Scientist: The target is a PTS EIIB type-3 domain-containing protein from Chloroflexota: MIRVLIVCSWGMSTSLLVESMLEAAAARNYTLSVEALSAGEYMDRLDECDVVLIAPQIRHLRKSIEKLAQEAGKPVALIEPFHYATMNGEAVLEQVLLLLQETQEGQAQP

The starting design is an 82-residue minibinder: SPRRRRVMAVAAQIRAVQIEAMERSARARPSERDRIMEETRREFSRIVRANPDPEVAQYAEGKTLVIEAYVEQLEEKEAAAN

Computed backbone of the complex, before any changes:
Amino acid sequence: MIRVLIVCSWGMSTSLLVESMLEAAAARNYTLSVEALSAGEYMDRLDECDVVLIAPQIRHLRKSIEKLAQEAGKPVALIEPFHYATMNGEAVLEQVLLLLQETQEGQAQP
Amino acid sequence: SPRRRRVMAVAAQIRAVQIEAMERSARARPSERDRIMEETRREFSRIVRANPDPEVAQYAEGKTLVIEAYVEQLEEKEAAAN
């Protein structure tokens, strides 16, 4: 199971994106959990996820979210604004998969 | 409900304006992007005034922020290219 946490400002756009991501994951036989939380909610939930994504509307908080996620050992990225705008869950899922690959490569031990 | 249908229809209108603005900005010279953004803000303002539901105003503001994020990304990539 891949557990994704999206830090966002709330709205229809994030909900539609989450649905699109879940559909893309099912089509590729990934078990995916996606939860969207506000900037005031996410800090207590970092241990419950594998990947953190940042919605473009709150990019002004990017540095603080990245610091906390890094301290918790979690890969983090800003959702590509075009993929967010178009609700392209397949493309955002690919962002997640690349982040996980990069984390595994960086942590690989013989 | 009639209100939900109206809000959903207006949200689709705003999203179409947003996507067009992002595509125009990608094709435009950097010097034209401020003008594209100003035109887009005026269009959002027109839609919000015609549809004074608070959800419409909140939605338009969110889409403005997404366009801004996209333009910043374009400019970062262009600066990194050399």

Where do they meet?

Colleague: The binder's first helix lies against the target's Phe82 and Ala85. Its third helix covers the target's Pro56, Gln57, Pro81 and Tyr84, with polar contacts to Ser13, Arg59 and Glu80. All structures and binding outcomes here are computed estimates, and none has been measured.

Scientist: The first round changes the binder's glutamine 58 to phenylalanine and alanine 69 to isoleucine. Gln58 grazes the target's Trp10, while Ala69 nestles against Pro56, Arg59 and Pro81. What happens?

Colleague: The variant is predicted to bind far more weakly, with no reliable placement on the target. Branched isoleucine may overfill alanine's space, though the phenylalanine could also be responsible. The starting design remains the parent, the best so far, on which each swap is made.

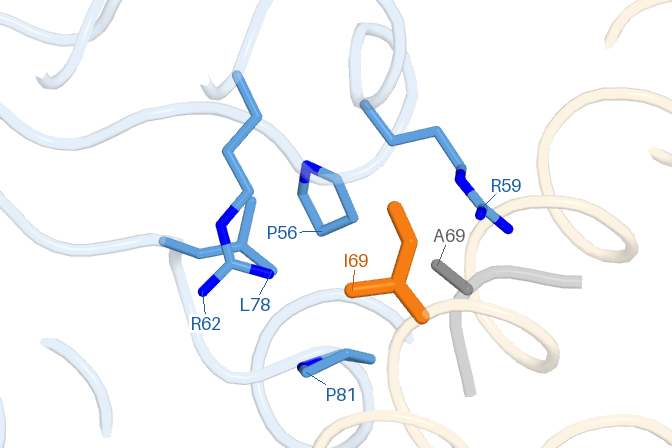
Alanine 69 to isoleucine near the target's Pro56, Arg59 and Pro81, with the old side chain gray, the new one orange and target residues blue. Only one of the repeated predictions is pictured each time, with dashes for its possible hydrogen bonds; the text follows the consensus of the predictions, so the two can differ.

Scientist: What about glutamine 73 to arginine? The glutamine hydrogen-bonds to the target's Glu80.

Colleague: The predicted effect is strongly negative, and the binding arrangement becomes uncertain. Arginine looks like a natural partner for glutamate, but perhaps its long side chain fits poorly from this position.

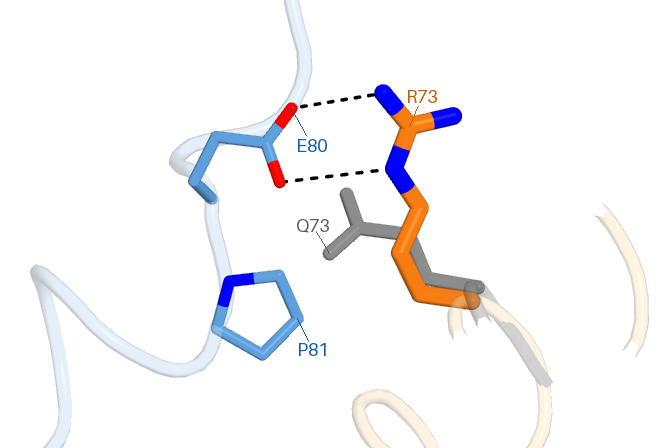
Glutamine 73 to arginine beside the target's Glu80 and Pro81.

Scientist: Next is glycine 62 to glutamate, where the glycine only brushes the target's Gln57.

Colleague: That is expected to enhance affinity, and it becomes the parent. Glu62 hydrogen-bonds to the target's Ser13, Gln57 and Tyr84, although the binder's Val66 loses touch with Gln57. The carboxylate probably helps by reaching polar groups that glycine cannot.

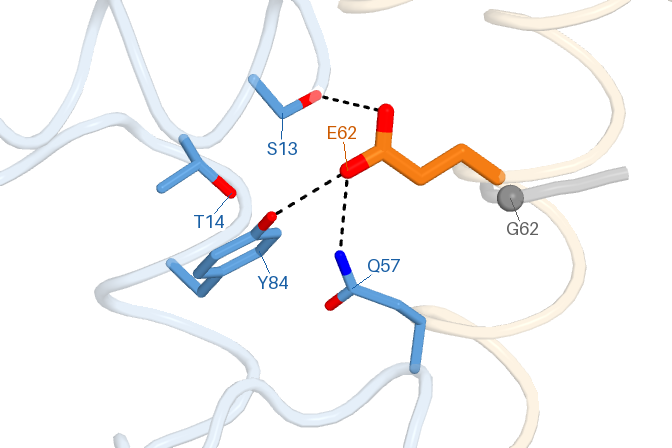
Glycine 62 to glutamate among the target's Ser13, Gln57 and Tyr84.

Scientist: And glutamate 68 to leucine? In this parent, Glu68 has only marginal contact with the target's Arg59.

Colleague: It is inferior by the score. Leucine finds no lasting partner, and the binder's Ile19, Leu65 and Ala69 lose contacts with Ala85, Arg59 and Pro81, respectively. A negative charge near Arg59 may help position the helix even without close contact.

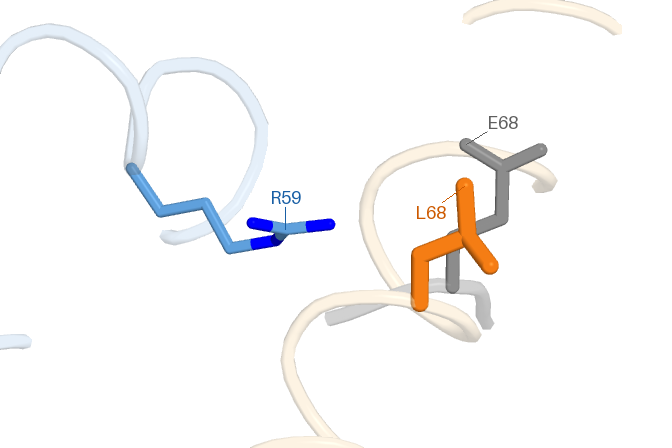
Glutamate 68 to leucine near the target's Arg59.

Scientist: This round combines isoleucine 19 to leucine, glutamate 55 to arginine, glutamate 62 to leucine and glutamate 72 to aspartate. On the target, Ile19 touches Ala85 and Thr86, Glu55 touches Met12, Glu62 has its hydrogen bonds, and Glu72 forms a salt bridge with Arg59.

Colleague: Much weaker binding is predicted, with no dependable model of the complex. Leucine cannot make Glu62's hydrogen bonds, and the shorter aspartate may struggle to reach Arg59, but no single swap can be blamed.

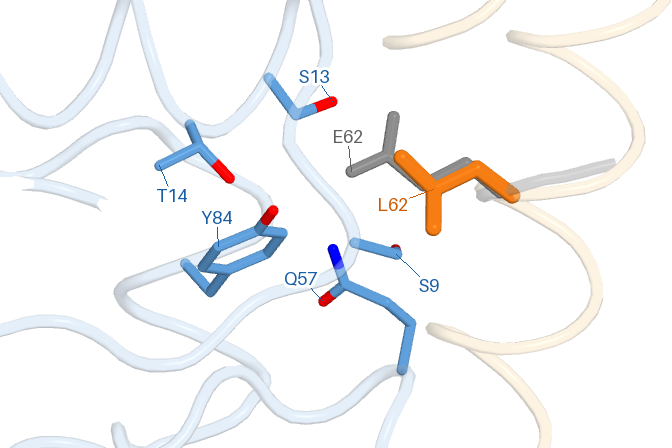
Glutamate 62 to leucine, laid onto the parent's pose, near the target's Ser13, Gln57 and Tyr84.

Scientist: Now take arginine 15 to valine, lysine 63 to glycine, valine 66 to phenylalanine and alanine 69 to asparagine. Arg15 rests on the target's Met87, Lys63 hydrogen-bonds to Ser13, Val66 lies against Pro81 and Tyr84, and Ala69 against Pro56, Arg59 and Pro81.

Colleague: Together they are expected to reduce affinity sharply, and the binder has no convincing placement. Larger residues at 66 and 69 could crowd the interface, and glycine could loosen the helix.

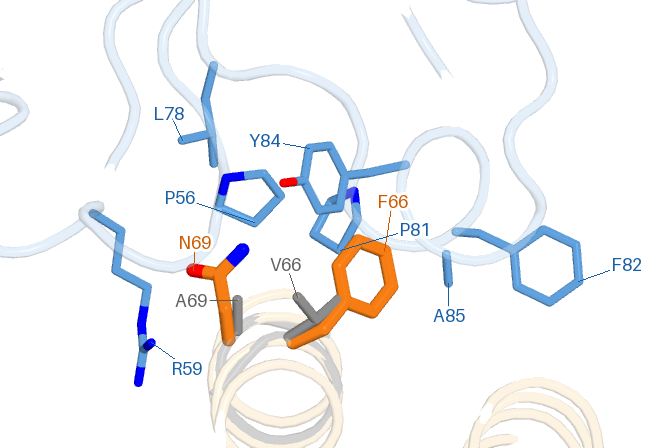
Valine 66 to phenylalanine and alanine 69 to asparagine, laid onto the parent's pose, near the target's Pro56, Arg59, Pro81 and Tyr84.

Scientist: How does glutamine 18 to lysine fare alone? Gln18 leans on the target's Ala85.

Colleague: It is far inferior by the score, leaving the docking unresolved. A likely reason is the cost of bringing a charge against a small nonpolar residue that cannot compensate for it.

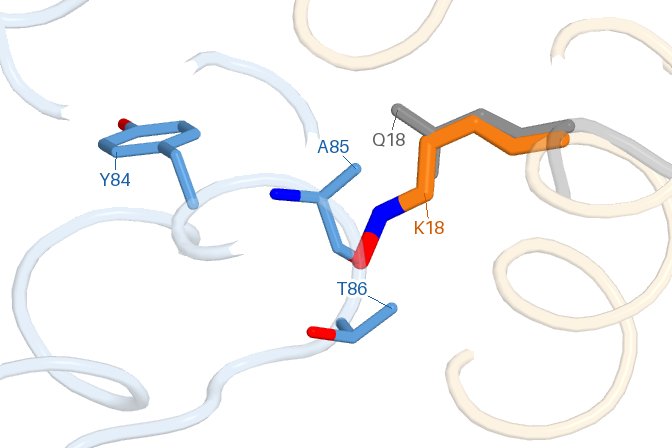
Glutamine 18 to lysine near the target's Tyr84, Ala85 and Thr86.

Scientist: Then come valine 66 to glutamine and glutamate 68 to aspartate. The valine contacts the target's Pro81 and Tyr84, and the glutamate skims Arg59.

Colleague: The pair is predicted to bind much more weakly. Gln66 keeps Tyr84 and hydrogen-bonds to Ser13 but leaves Pro81, while Asp68 holds no stable contact. The binder's Leu65 and Ala69 also lose Arg59, and Ile19 loses Ala85. The new bond apparently cannot offset the lost packing, though either swap could cause that loss.

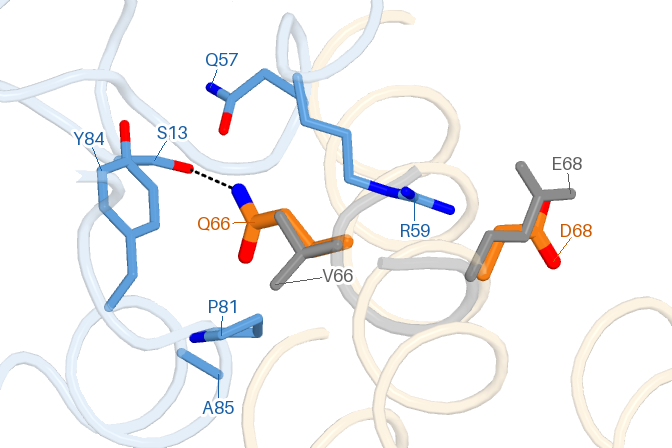
Valine 66 to glutamine and glutamate 68 to aspartate near the target's Ser13, Arg59, Pro81 and Tyr84.

Scientist: What of alanine 11 to valine, with glutamate 68 to tyrosine? Ala11 touches the target's Met12, and Glu68 is at the fringe of Arg59.

Colleague: The predicted effect is negative. Val11 still touches Met12, and Tyr68 finds no steady partner. The binder's Ile19 gains Phe82 and its Glu76 pairs with Arg59, but the contacts lost with Leu68 disappear again. That repetition suggests position 68 is responsible, without clearing the valine.

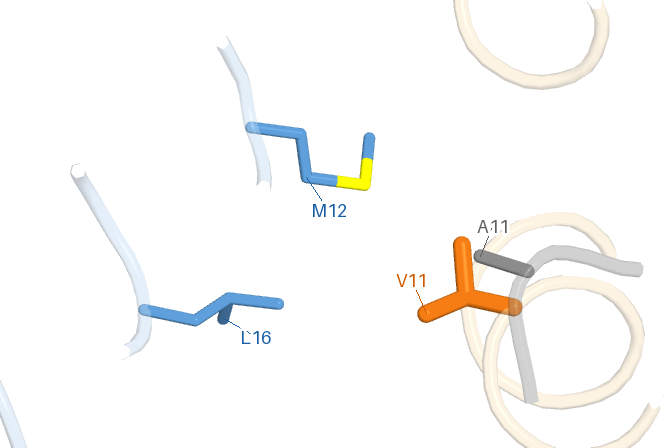
Alanine 11 to valine beside the target's Met12 and Leu16.

Scientist: Consider isoleucine 19 to glutamine and valine 66 to serine. Ile19 sits on the target's Ala85 and Thr86, and Val66 on Pro81 and Tyr84.

Colleague: Predicted binding is far weaker, and no trustworthy pose emerges. Both swaps replace hydrophobic side chains with polar ones, which plausibly makes burying them less favorable.

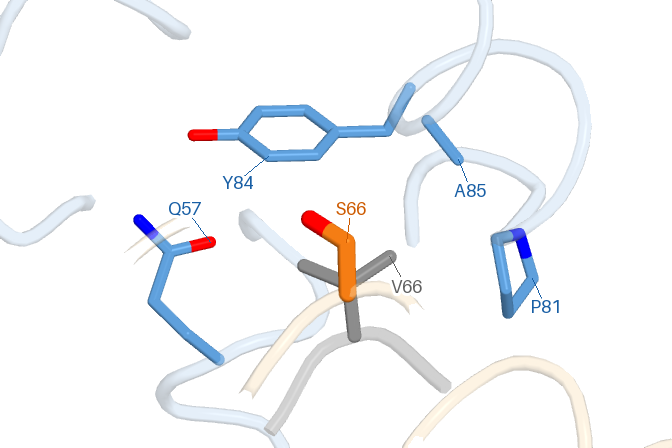
Valine 66 to serine near the target's Pro81, Tyr84 and Ala85.

Scientist: Another round has glutamine 18 to methionine, glutamate 62 to arginine, valine 66 to glutamate and glutamate 68 to alanine. The old residues meet the target at Ala85, the polar patch around Ser13, the Pro81 and Tyr84 surface, and the edge of Arg59, respectively.

Colleague: This is greatly inferior by the score, with no settled complex. Reversing the charge at 62 or burying one at 66 could explain it, but the individual effects are hidden.

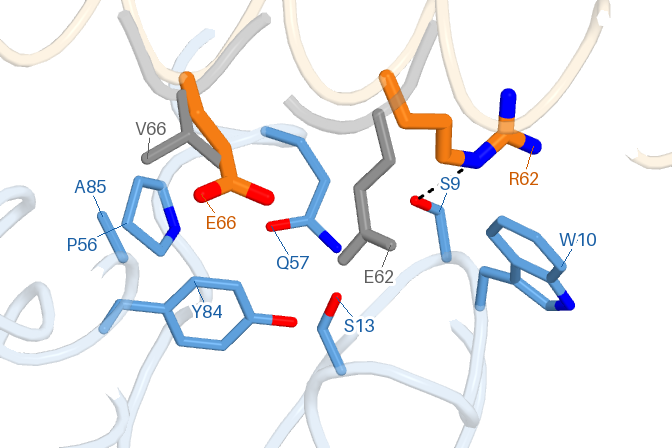
Glutamate 62 to arginine and valine 66 to glutamate near the target's Ser13, Gln57 and Tyr84.

Scientist: What does alanine 69 to glutamine do by itself, where alanine meets the target's Pro56, Arg59 and Pro81?

Colleague: It is expected to reduce affinity severely, and the binder cannot be placed with confidence. This isolates position 69 and agrees with the isoleucine and asparagine rounds: there seems to be little room beyond a methyl group.

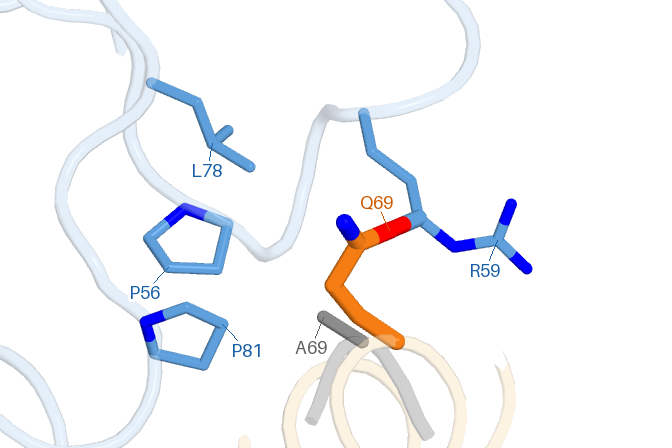
Alanine 69 to glutamine among the target's Pro56, Arg59 and Pro81.

Scientist: Next are arginine 15 to glutamine, glutamine 18 to methionine, tyrosine 70 to histidine and lysine 77 to arginine. Arg15 touches the target's Met87, Gln18 touches Ala85, and Tyr70 covers Pro81 and Phe82. Lys77 has no regular partner.

Colleague: This variant is predicted to bind more tightly and becomes the parent. Gln15 hydrogen-bonds to the backbone of Ala85, and Met18 rests on that residue, though Ile19 loses it. His70 keeps only Pro81, while Arg77 forms a salt bridge with Glu80. The new polar pairings and a more hydrophobic residue at 18 may all contribute, but the credit belongs to the set.

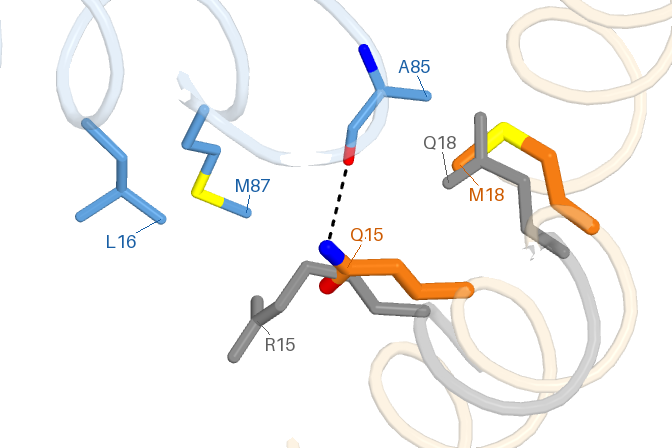
Arginine 15 to glutamine and glutamine 18 to methionine near the target's Ala85 and Met87.

Scientist: How about methionine 22 to isoleucine with leucine 65 to valine? Met22 spans the target's Pro81, Phe82 and Ala85. Leu65 lies against Gln57 and has a backbone hydrogen bond to Arg59.

Colleague: The predicted effect is heavily negative. Ile22 keeps only Phe82, and Val65 only Gln57. The binder's Lys63 and Val66 gain contacts with Ala85, but Gln15 loses its bond there, Glu23 loses Phe82, and Ala69 loses Pro56. These shorter, branched side chains may seat the helices differently.

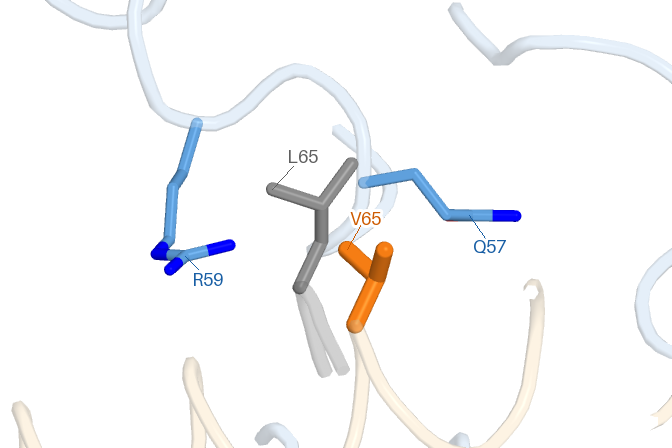
Leucine 65 to valine beside the target's Gln57 and Arg59.

Scientist: Then lysine 63 to alanine and glutamate 78 to aspartate. Lys63 hydrogen-bonds to the target's Ser13, while Glu78 makes no consistent contact.

Colleague: The result is superior by the score and is the new parent. Neither new residue holds onto the target, but the binder's Val66 gains packing against Pro81. Removing the long lysine might let the helix settle, although the contacts do not fully explain the gain or separate the swaps.

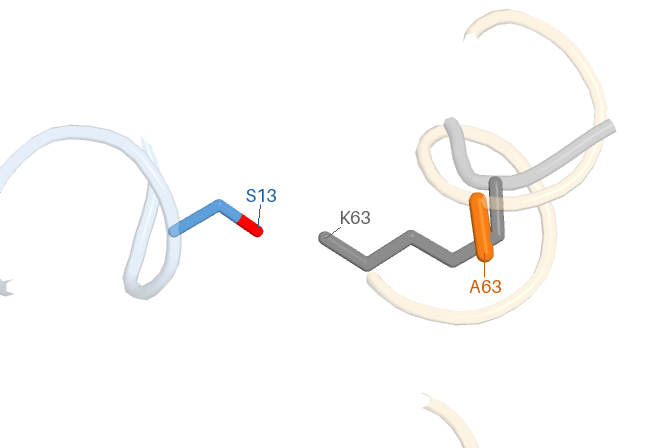
Lysine 63 to alanine near the target's Ser13.

Scientist: And leucine 65 to tyrosine, where leucine rests against the target's Gln57?

Colleague: Weaker binding is predicted. Tyrosine also rests against Gln57, so the contacts offer no clear explanation. Leucine's shape may simply fit better.

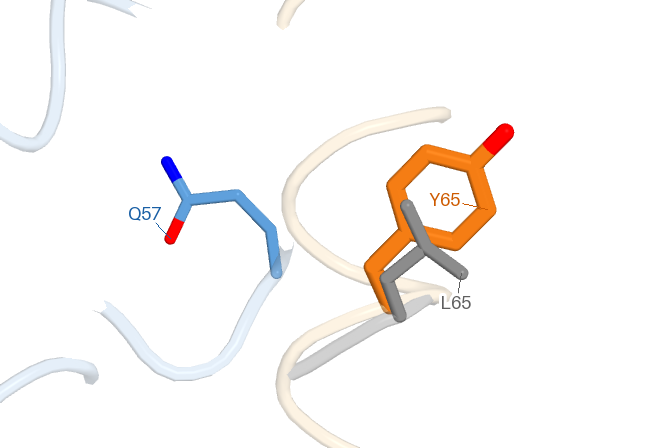
Leucine 65 to tyrosine beside the target's Gln57.

Scientist: What about glutamine 73 to valine? In this parent, Gln73 sits against the target's Pro81.

Colleague: Predicted affinity is essentially unchanged, so the parent stays. Valine preserves the Pro81 contact, suggesting that a modest, uncharged side chain is enough here.

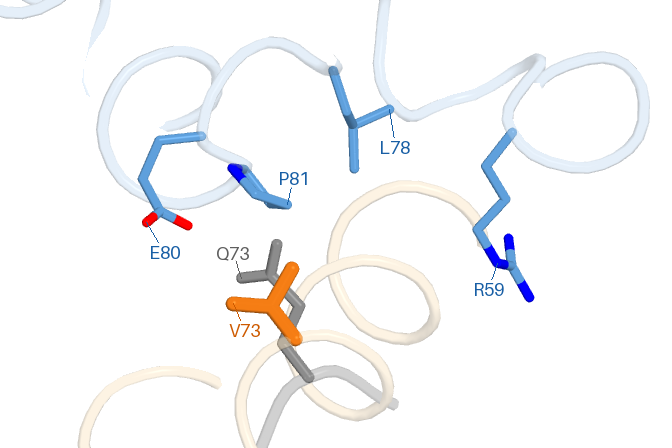
Glutamine 73 to valine near the target's Glu80 and Pro81.

Scientist: Now methionine 22 to tyrosine, at the contact with the target's Pro81, Phe82 and Ala85.

Colleague: That is expected to reduce affinity greatly. Tyr22 retains only Phe82, and the binder's Ala69 loses Pro56. New contacts from Met8 to the target's Leu16, Gln15 to the Thr86 backbone and Glu62 to Ser13 do not compensate. Flexible methionine probably follows this surface better than either a rigid ring or branched isoleucine.

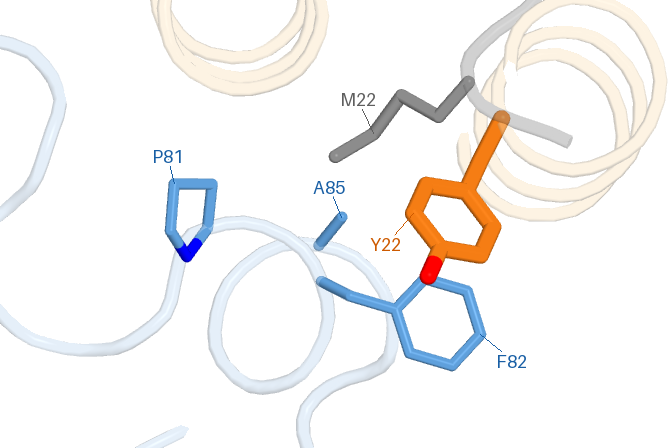
Methionine 22 to tyrosine near the target's Pro81, Phe82 and Ala85.

Scientist: Which design comes out best overall?

Colleague: The one carrying Gln15, Met18, Glu62, Ala63, His70, Arg77 and Asp78. It has a confidently modelled interface and is predicted to bind far more tightly than the start: SPRRRRVMAVAAQIQAVMIEAMERSARARPSERDRIMEETRREFSRIVRANPDPEVAQYAEEATLVIEAHVEQLEERDAAAN

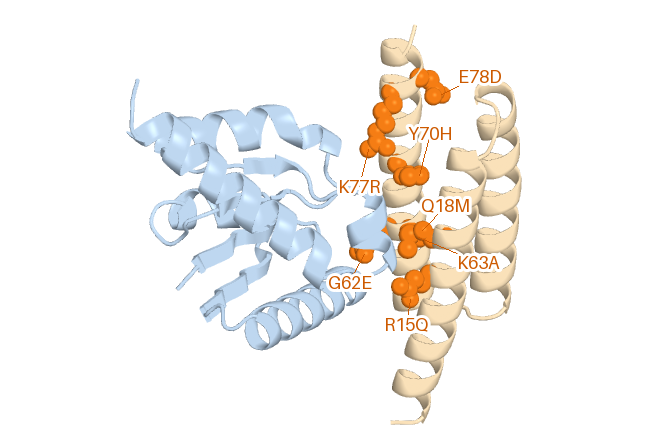
The whole final complex, with the target pale blue, the binder pale orange and side chains that differ from the start as orange spheres.

Scientist: So what does this target want from a binder?

Colleague: The predictions favor close, mostly hydrophobic packing around the target's Pro81, Phe82, Tyr84 and Ala85. The binder supplies flexible Met22, with Met18 and Ile19, from its first helix. Its third supplies compact Val66, tiny Ala69, His70 on Pro81, and Leu65 against Gln57.

Around that patch, the favored design pairs Glu72 with the target's Arg59, Arg77 with Glu80, and Gln15 with the Ala85 backbone, though none of these is tested alone. Glutamate is preferred at 68, and beats glycine at 62, even though neither position is among the final design's main contacts. Position 63 can do without its hydrogen bond, and 73 accepts glutamine or valine.

The predictions argue against enlarging 69, placing lysine at 18 or arginine at 73, putting tyrosine at 22 or 65, and removing the charge at 68. Polar or bulky residues at 66 also look risky, although they appear only alongside other swaps.